Design review of a minibinder against an SCP2 sterol-binding domain

The binder covered a mostly helical surface of an SCP2 sterol-binding domain-containing protein from Actinomycetota. Several methionines, a phenylalanine, a leucine and a proline formed a nonpolar patch there, bordered by an aspartate, an asparagine and a glutamine.

Target sequence: MAKYLSQEWLDEGRKLSEEFPERPGASARMQYVVTGAPEGDVKYYWVLENGKIQESTLGEDANADFTITTTYDDSKKIQDGELDPNAAFMQGRMKVTGNMGKLMALMPLTQSPEYKAIQEKIRAVTDY

Starting binder sequence: NRLRELARELKRAVDRGASPEEVRRLADLIIAEFARTPGDEVEPFREELLVLMFQSYDYLYKNQ

Modelled complex:
Amino acid sequence: MAKYLSQEWLDEGRKLSEEFPERPGASARMQYVVTGAPEGDVKYYWVLENGKIQESTLGEDANADFTITTTYDDSKKIQDGELDPNAAFMQGRMKVTGNMGKLMALMPLTQSPEYKAIQEKIRAVTDY
Amino acid sequence: NRLRELARELKRAVDRGASPEEVRRLADLIIAEFARTPGDEVEPFREELLVLMFQSYDYLYKNQ
Repeated sequence: MAKYLSQEWLDEGRKLSEEFPERPGASARMQYVVTGAPEGDVKYYWVLENGKIQESTLGEDANADFTITTTYDDSKKIQDGELDPNAAFMQGRMKVTGNMGKLMALMPLTQSPEYKAIQEKIRAVTDY
Repeated sequence: NRLRELARELKRAVDRGASPEEVRRLADLIIAEFARTPGDEVEPFREELLVLMFQSYDYLYKNQ
């Protein structure tokens, strides 16, 4: 078990993602901002290369292609599987800024069954 | 503009339950056309386009 939004939690997620097949061209630097967490806002980022998470790190990536922003409560609902990420976006609970072309090009990956299986495995090791 | 026309086509295809092949083809065309569209022409409907793309990929996943 790893505390949600800790570096340990990010490391576990990256390790789990190594199990999935490579997806050529699915590359981007993705910034996440979680607002209103118990100890303040949390920022973290992923570096994706060909569908695999190469880096998952607390902090801000100056070279981020795009940013996804959610509240802490909504992020937990998404992480728990209670709130579908697509529904969250359509309801205005997830804001996206930056390079939309990069985001849209990653949708075949992020909407894939393989990606959703990773999220389920991450959920299983997450301690709130 | 061409991007907005493609977006309307994709929305209609999803709404009427078009084949996954048709929806994927339109989504691919939108991604390519986005790369050719000046940012100031996209900005007025940016959120609508994102909603549509999320809806379309949710549709594709559910119809695999």

All structures and outcomes described here came from computation, and none from a binding measurement.

The binder had 64 residues, so any higher residue number below belongs to the target. From its second helix, Ile31 and Phe34 met the target around Met104. Its fourth helix supplied the rest of the interface, running from Arg46, beside target Met100, through Leu50 and Phe54, against Phe89, to Tyr57, Asp58 and Tyr61 at the polar border. Each variant was made from the parent, meaning the best design up to that point, and was compared with it.

With F34Y/L49P, the binder was expected to bind less tightly. In the parent, Phe34 lay against target Met100, Gly101 and Met104, and Leu49 touched Met100. The variant could not be placed reliably on the target. Proline probably disturbed the fourth helix, and the tyrosine hydroxyl may have been unwelcome among nonpolar neighbours, but the two effects could not be separated.

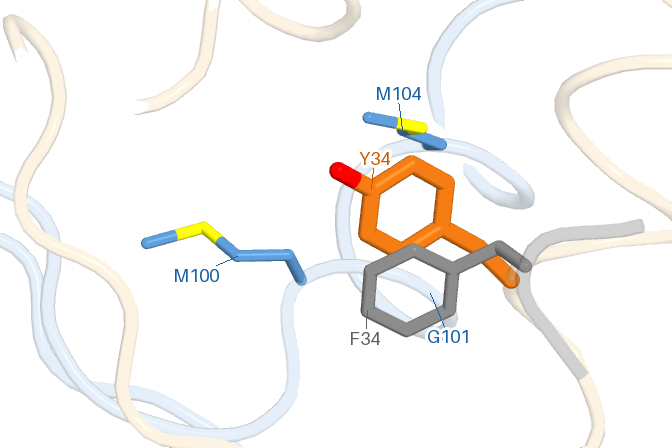
F34Y is shown with the old side chain in gray, the new one in orange, and target Met100, Gly101 and Met104 in blue. Throughout, dashed lines are the polar contacts of just the one model drawn; the text counts only contacts that most of the models share.

I31L, on its own, weakened the predicted affinity. Binder Ile31 had rested on target Met104, and the leucine variant gave no dependable model of the complex. The two side chains have the same size and differ in branching, which suggested that shape mattered at this position, although the contacts did not show how.

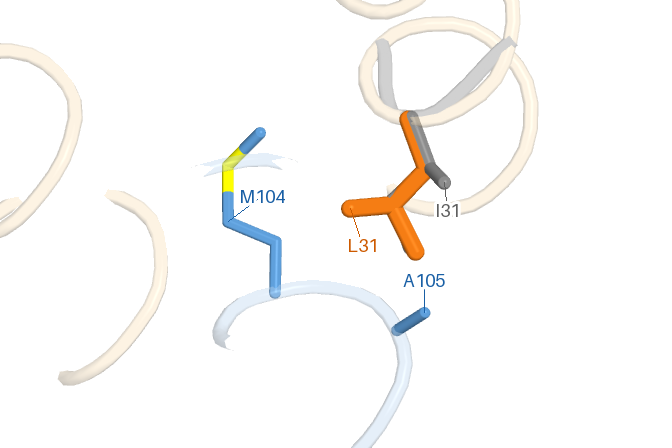
I31L is overlaid on the parent's pose beside target Met104 and Ala105.

Versus the parent, D58Y was predicted to bind far better. Binder Asp58 had touched target Asn86 while holding its negative charge close to that of Asp84. The neutral tyrosine lay against Asp84, Ala87 and Met90. Nearby, binder Tyr61 moved from target Lys116 to Asp84, and binder Gln64 gained a hydrogen bond to Lys116. Either relief of the charge repulsion or the added ring surface could have explained the gain. D58Y was carried forward.

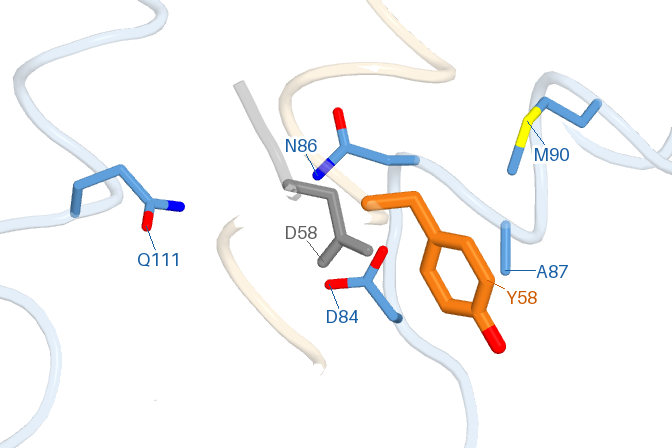
D58Y is shown among target Asp84, Asn86, Ala87, Met90 and Gln111.

With L49Y/F54W, binding was expected to be much weaker. Binder Phe54 had been surrounded by target Asn86, Phe89, Met94, Leu103 and Met107, while Leu49 touched Met100. No trustworthy binding geometry emerged for the variant. Both mutations added bulk, so crowding was a plausible cause, whether from tryptophan in an occupied space or from tyrosine near the methionine.

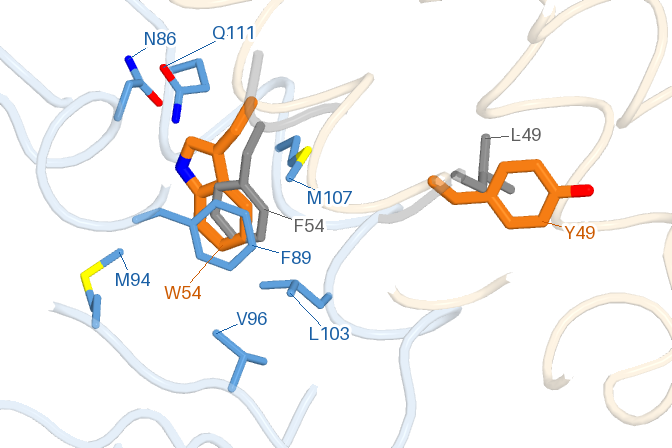
L49Y/F54W is shown with target residues including Phe89, Met94, Leu103 and Met107.

I31F/R46L improved the predicted affinity. In the parent, Ile31 reached target Met104 and Pro108, and Phe31 kept both while adding Met107. Binder Leu46 gave up the arginine's hydrogen bond to the backbone of target Gly98, but stayed on Met100 and also met Gly101. The neighbours shifted too: binder Leu49 moved from Met100 to Met104, Leu50 exchanged Phe89 for Leu103 and Met104, and Phe34 left Met100. An aromatic ring and a leucine both suit flexible, nonpolar methionines, so either could have contributed. Both mutations entered the parent.

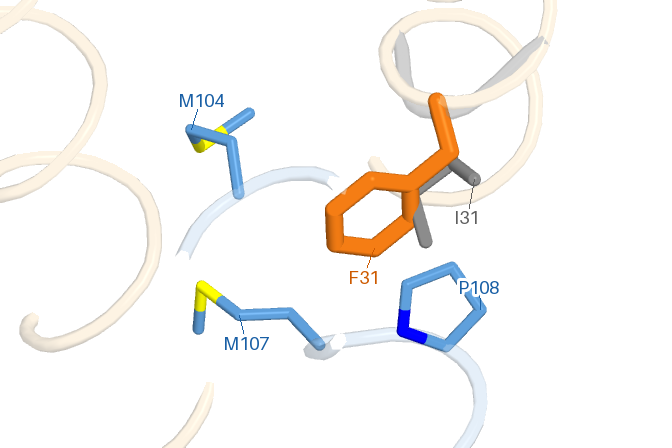
I31F is shown beside target Met104, Met107 and Pro108, with the earlier binder overlaid on the new pose.

Against this parent, Y58Q/Y61Q bound about equally well in the prediction. Binder Gln58 touched target Asn86 and Ala87, and Gln61 touched Asp84, just as the tyrosines did in the parent. This border apparently accepted neutral polar side chains, which suggested that D58Y had helped mainly by removing a charge. The parent kept its tyrosines.

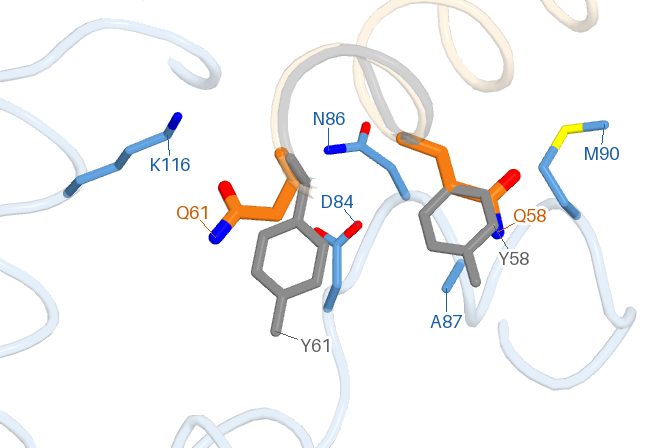
Y58Q/Y61Q is shown near target Asp84, Asn86, Ala87, Met90 and Lys116.

With L50I/F54S, the binder was expected to bind about as tightly as before. Binder Ser54 retained target Asn86 and Phe89 but lost Met94, Leu103 and Met107, while Ile50 kept Met100, Leu103 and Met104 and added Phe89. Among other shifts, binder Val51 left Phe89 and Met90, and Phe34 gained Ala105. The contacts did not readily explain why losing so large a ring cost so little, though the isoleucine may have compensated. Neither mutation was kept.

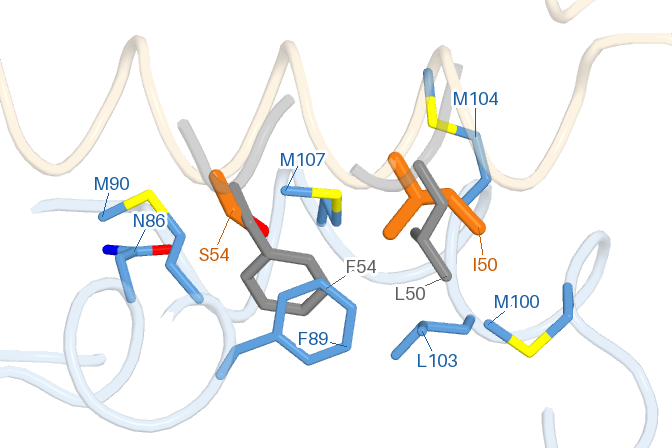
L50I/F54S is shown with target residues including Asn86, Phe89, Met100, Leu103 and Met107.

L46I/L50R sharply weakened the computed affinity. Binder Leu46 had covered target Met100 and Gly101, and Leu50 had sat among Met100, Leu103 and Met104. The variant found no convincing position on the target. Burying a charged arginine among nonpolar side chains seemed the likelier cause, although the altered branching at position 46 could also have played a part.

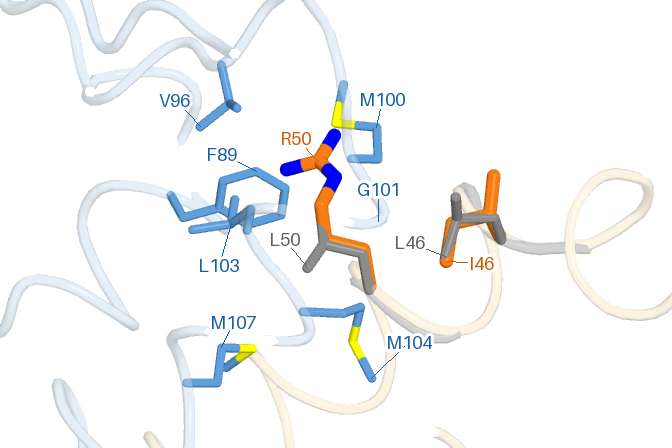
L46I/L50R is overlaid on the parent's pose near target residues including Met100, Gly101, Leu103 and Met104.

Versus the parent, Y57I/Y61Q was predicted to bind far worse. Binder Ile57 kept target Asn86 and Gln111 but lost the tyrosine's contact with Met107, and Gln61 only grazed Asp84 and the surrounding border. Binder Phe54 also lost Met94, Tyr58 lost Asn86, and Val51 lost Met90. Because Y61Q had been tolerated alongside Y58Q, suspicion fell mainly on the shorter, branched isoleucine, although it was not tested alone.

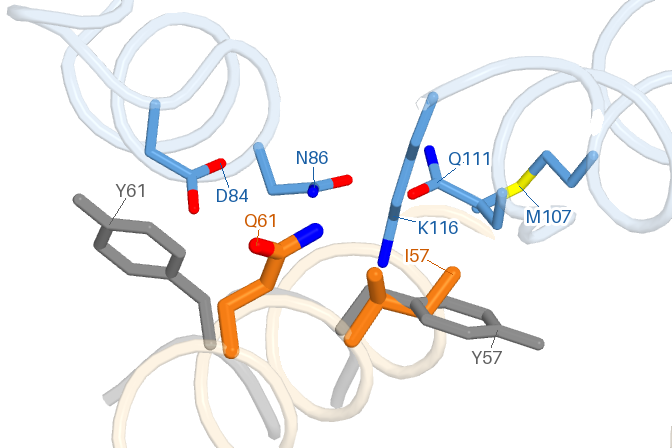
Y57I/Y61Q is shown with target Asp84, Asn86, Met107, Gln111 and Lys116.

With E47Y, the expected binding was essentially unchanged. Binder Glu47 had only brushed target Met100, whereas the tyrosine settled against it. That methionine was already met by binder Leu46 and Leu50, so further cover from the side may have added little. The parent kept Glu47.

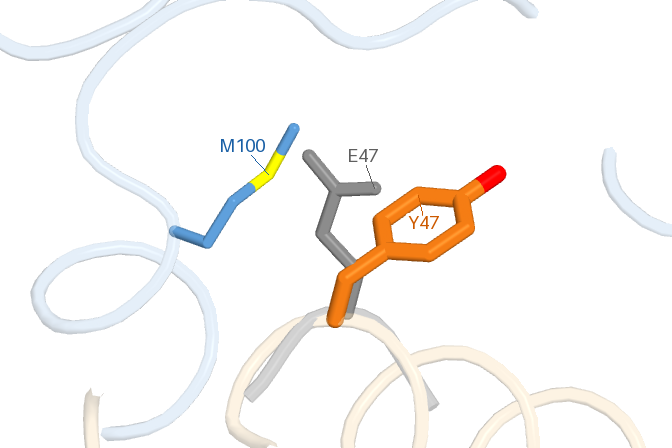
E47Y is shown beside target Met100.

V51A/Y57F left the predicted affinity about where it was. Binder Val51 had touched target Phe89 and Met90, while the smaller alanine scarcely reached Phe89. Binder Phe57 lost Asn86 but held Met107 and Gln111. The valine's bulk and the tyrosine's hydroxyl both appeared dispensable, consistent with the ring being the useful part of residue 57. The parent stayed as it was.

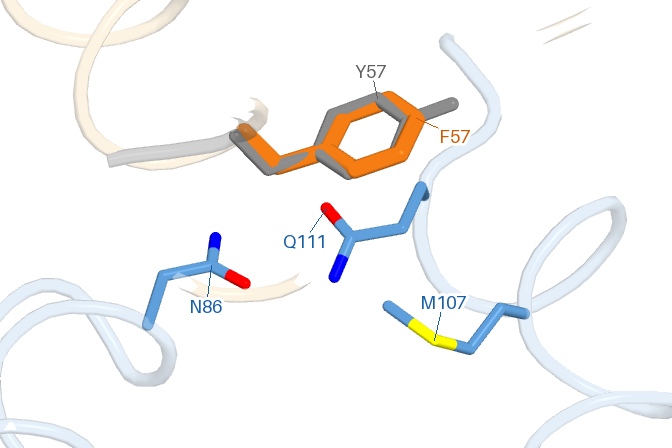
Y57F is shown with target Asn86, Met107 and Gln111.

Compared with the parent, G39E/L50V was predicted to bind better. Binder position 39, in the third helix, had no lasting contact with the target as either glycine or glutamate. Val50 kept target Met100 and Met104 but no longer reached Leu103, while binder Val51 lost Met90 and Tyr57 lost Met107. These losses did not explain the improvement. Replacing glycine may have steadied the helix, or valine may have fitted more easily against the methionines. Both mutations were carried forward.

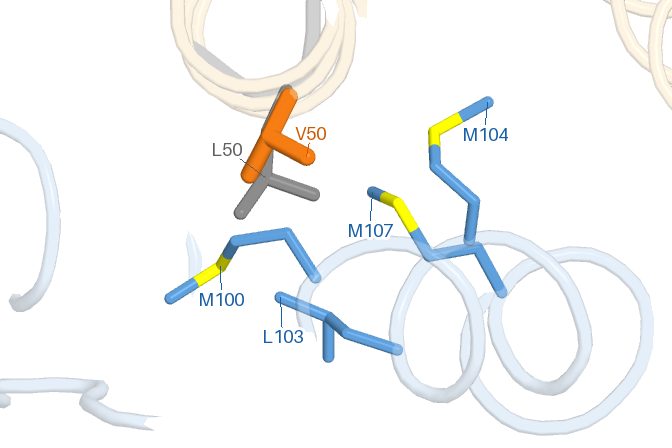
L50V is shown among target Met100, Leu103, Met104 and Met107.

With L46K/F54Q, the binder was expected to bind much less tightly. In the parent, Leu46 lay on target Met100 and Gly101, and Phe54 met Asn86, Phe89, Met94, Leu103 and Met107. The variant's placement was too uncertain to assign contacts. Putting a charge at one nonpolar contact and an amide at another probably removed too much hydrophobic surface at once.

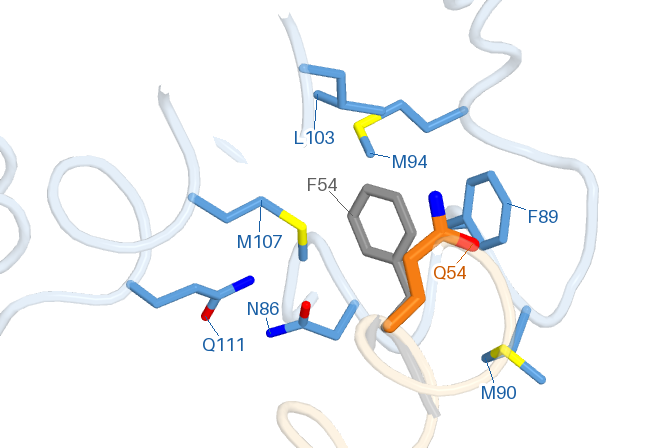
F54Q is overlaid on the parent's pose among target residues including Asn86, Phe89, Met94, Leu103 and Met107.

F54A/Y58M lowered the modelled affinity. Binder Ala54 touched only target Phe89 and Met90, giving up Asn86, Met94, Leu103 and Met107. Binder Met58 preserved the contacts with Asn86 and Ala87 and added Met90, while Tyr61 left Asp84. The missing Phe54 ring was a plausible cause, but serine had been tolerated there alongside Ile50. The cost of a small residue may therefore have depended on its neighbour at position 50, now valine, and an effect of Met58 could not be excluded.

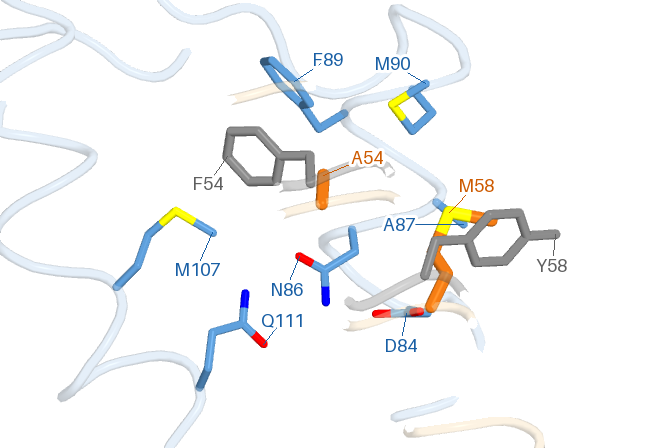
F54A/Y58M is shown with target residues including Asn86, Ala87, Phe89, Met90 and Met107.

Versus the parent, Y57F/Y58Q was computed to bind about equally well. Binder Phe57 stayed against target Gln111, Gln58 stayed against Asn86 and Ala87, and Val51 regained Met90. This agreed with the view that a ring sufficed at position 57 and a neutral amide at 58. The pair was not adopted.

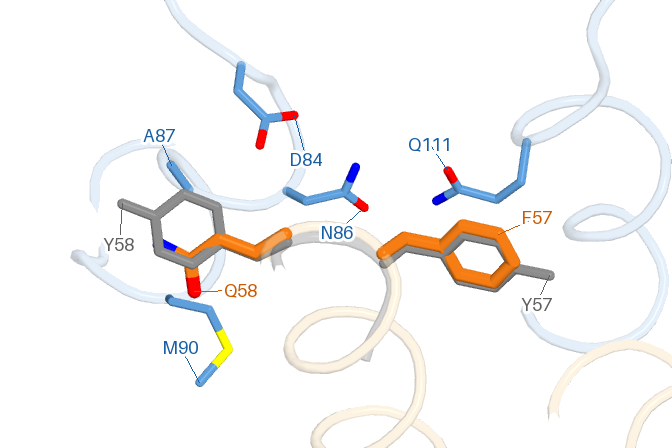
Y57F/Y58Q is shown near target Asp84, Asn86, Ala87, Met90 and Gln111.

With E47F, the binder was expected to hold the target about as tightly as the parent did. Phenylalanine turned the glutamate's glancing contact with target Met100 into a fuller one, as tyrosine had. Neither ring brought a benefit, so this position seemed peripheral, and Glu47 remained.

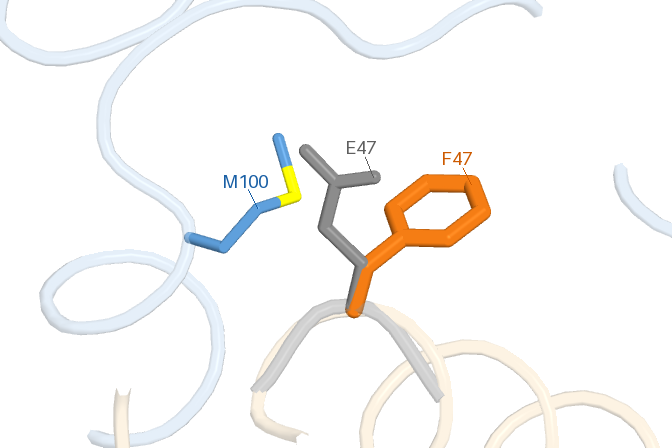
E47F is shown next to target Met100.

Y58S made little difference to the predicted affinity. Binder Ser58 kept target Asn86 but lost Ala87, and Val51 picked up Met90. That so small a residue could stand in for tyrosine was the clearest sign that the original aspartate's charge, close to target Asp84, had been the liability. Tyr58 was retained.

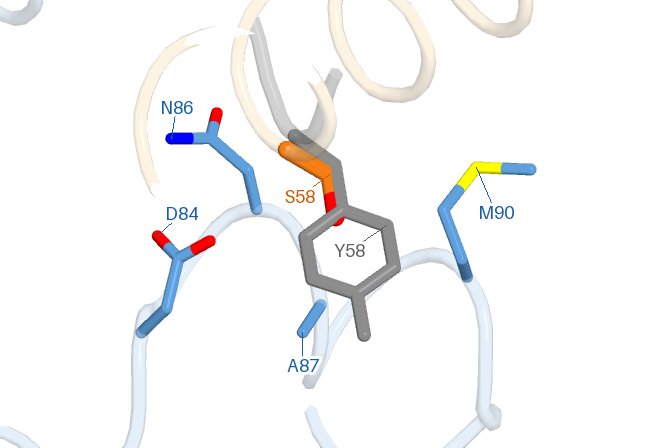
Y58S is shown with target Asp84, Asn86, Ala87 and Met90.

Relative to the parent, F31I/F34R was predicted to bind far worse. Binder Phe31 had covered target Met104, Met107 and Pro108, and Phe34 had covered Gly101 and Met104. No reliable complex was obtained for the variant. Since earlier designs had been placed on the target with Ile31, the arginine facing a nonpolar surface was the stronger suspect, though losing both rings around Met104 may have compounded the effect.

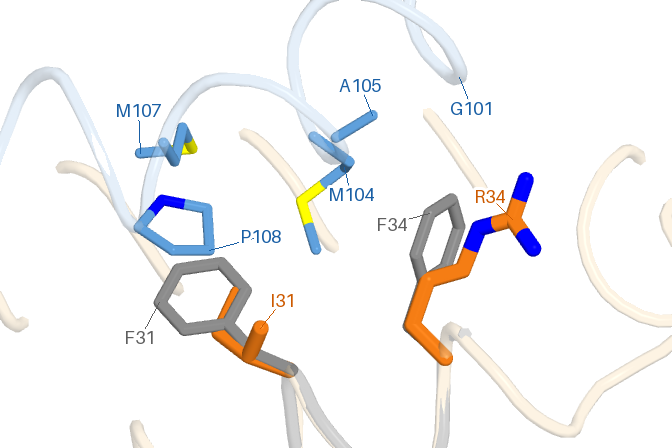
F31I/F34R is overlaid on the parent's pose beside target Gly101, Met104, Ala105, Met107 and Pro108.

The best design of the series carried I31F/G39E/R46L/L50V/D58Y. It was predicted to bind far better than the starting design, and its interface was modelled with confidence.

Final binder sequence: NRLRELARELKRAVDRGASPEEVRRLADLIFAEFARTPEDEVEPFLEELVVLMFQSYYYLYKNQ

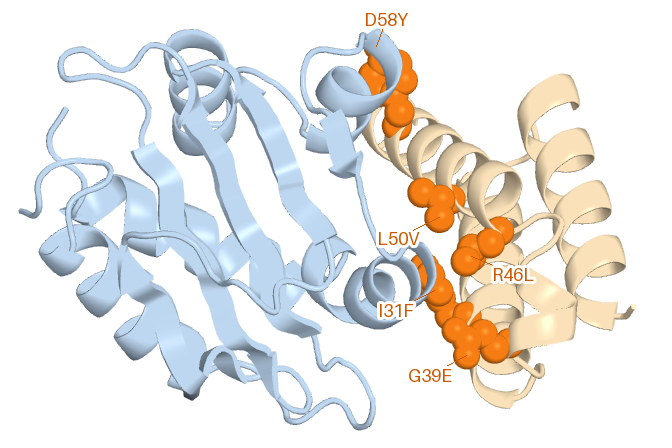
The whole final complex is shown with the target in pale blue, the binder in pale orange, and the side chains that differ from the start as orange spheres.

Overall, the predictions favored a nonpolar binder face over target Met100, Met104 and Met107, made of phenylalanines at positions 31 and 34, leucines at 46 and 49, a modest aliphatic residue such as valine at 50, and Met53, which was never varied. Binder Phe54 extended that face to target Phe89 and Met94 and was the safest choice there, although serine was tolerated together with Ile50. At the polar border, the predictions favored an aromatic ring at binder position 57, beside target Gln111, and an uncharged residue at 58, where tyrosine, glutamine and serine all served. Binder positions 47, 51 and 61 appeared more forgiving.

The clearest things to avoid were a negative charge at binder position 58, near target Asp84, and leucine at 31, since single mutations isolated both. On the less direct evidence of paired mutations, the predictions also disfavored positive charges at 34, 46 and 50, proline within the fourth helix, extra bulk at 49 and 54 together, and isoleucine in place of the ring at 57.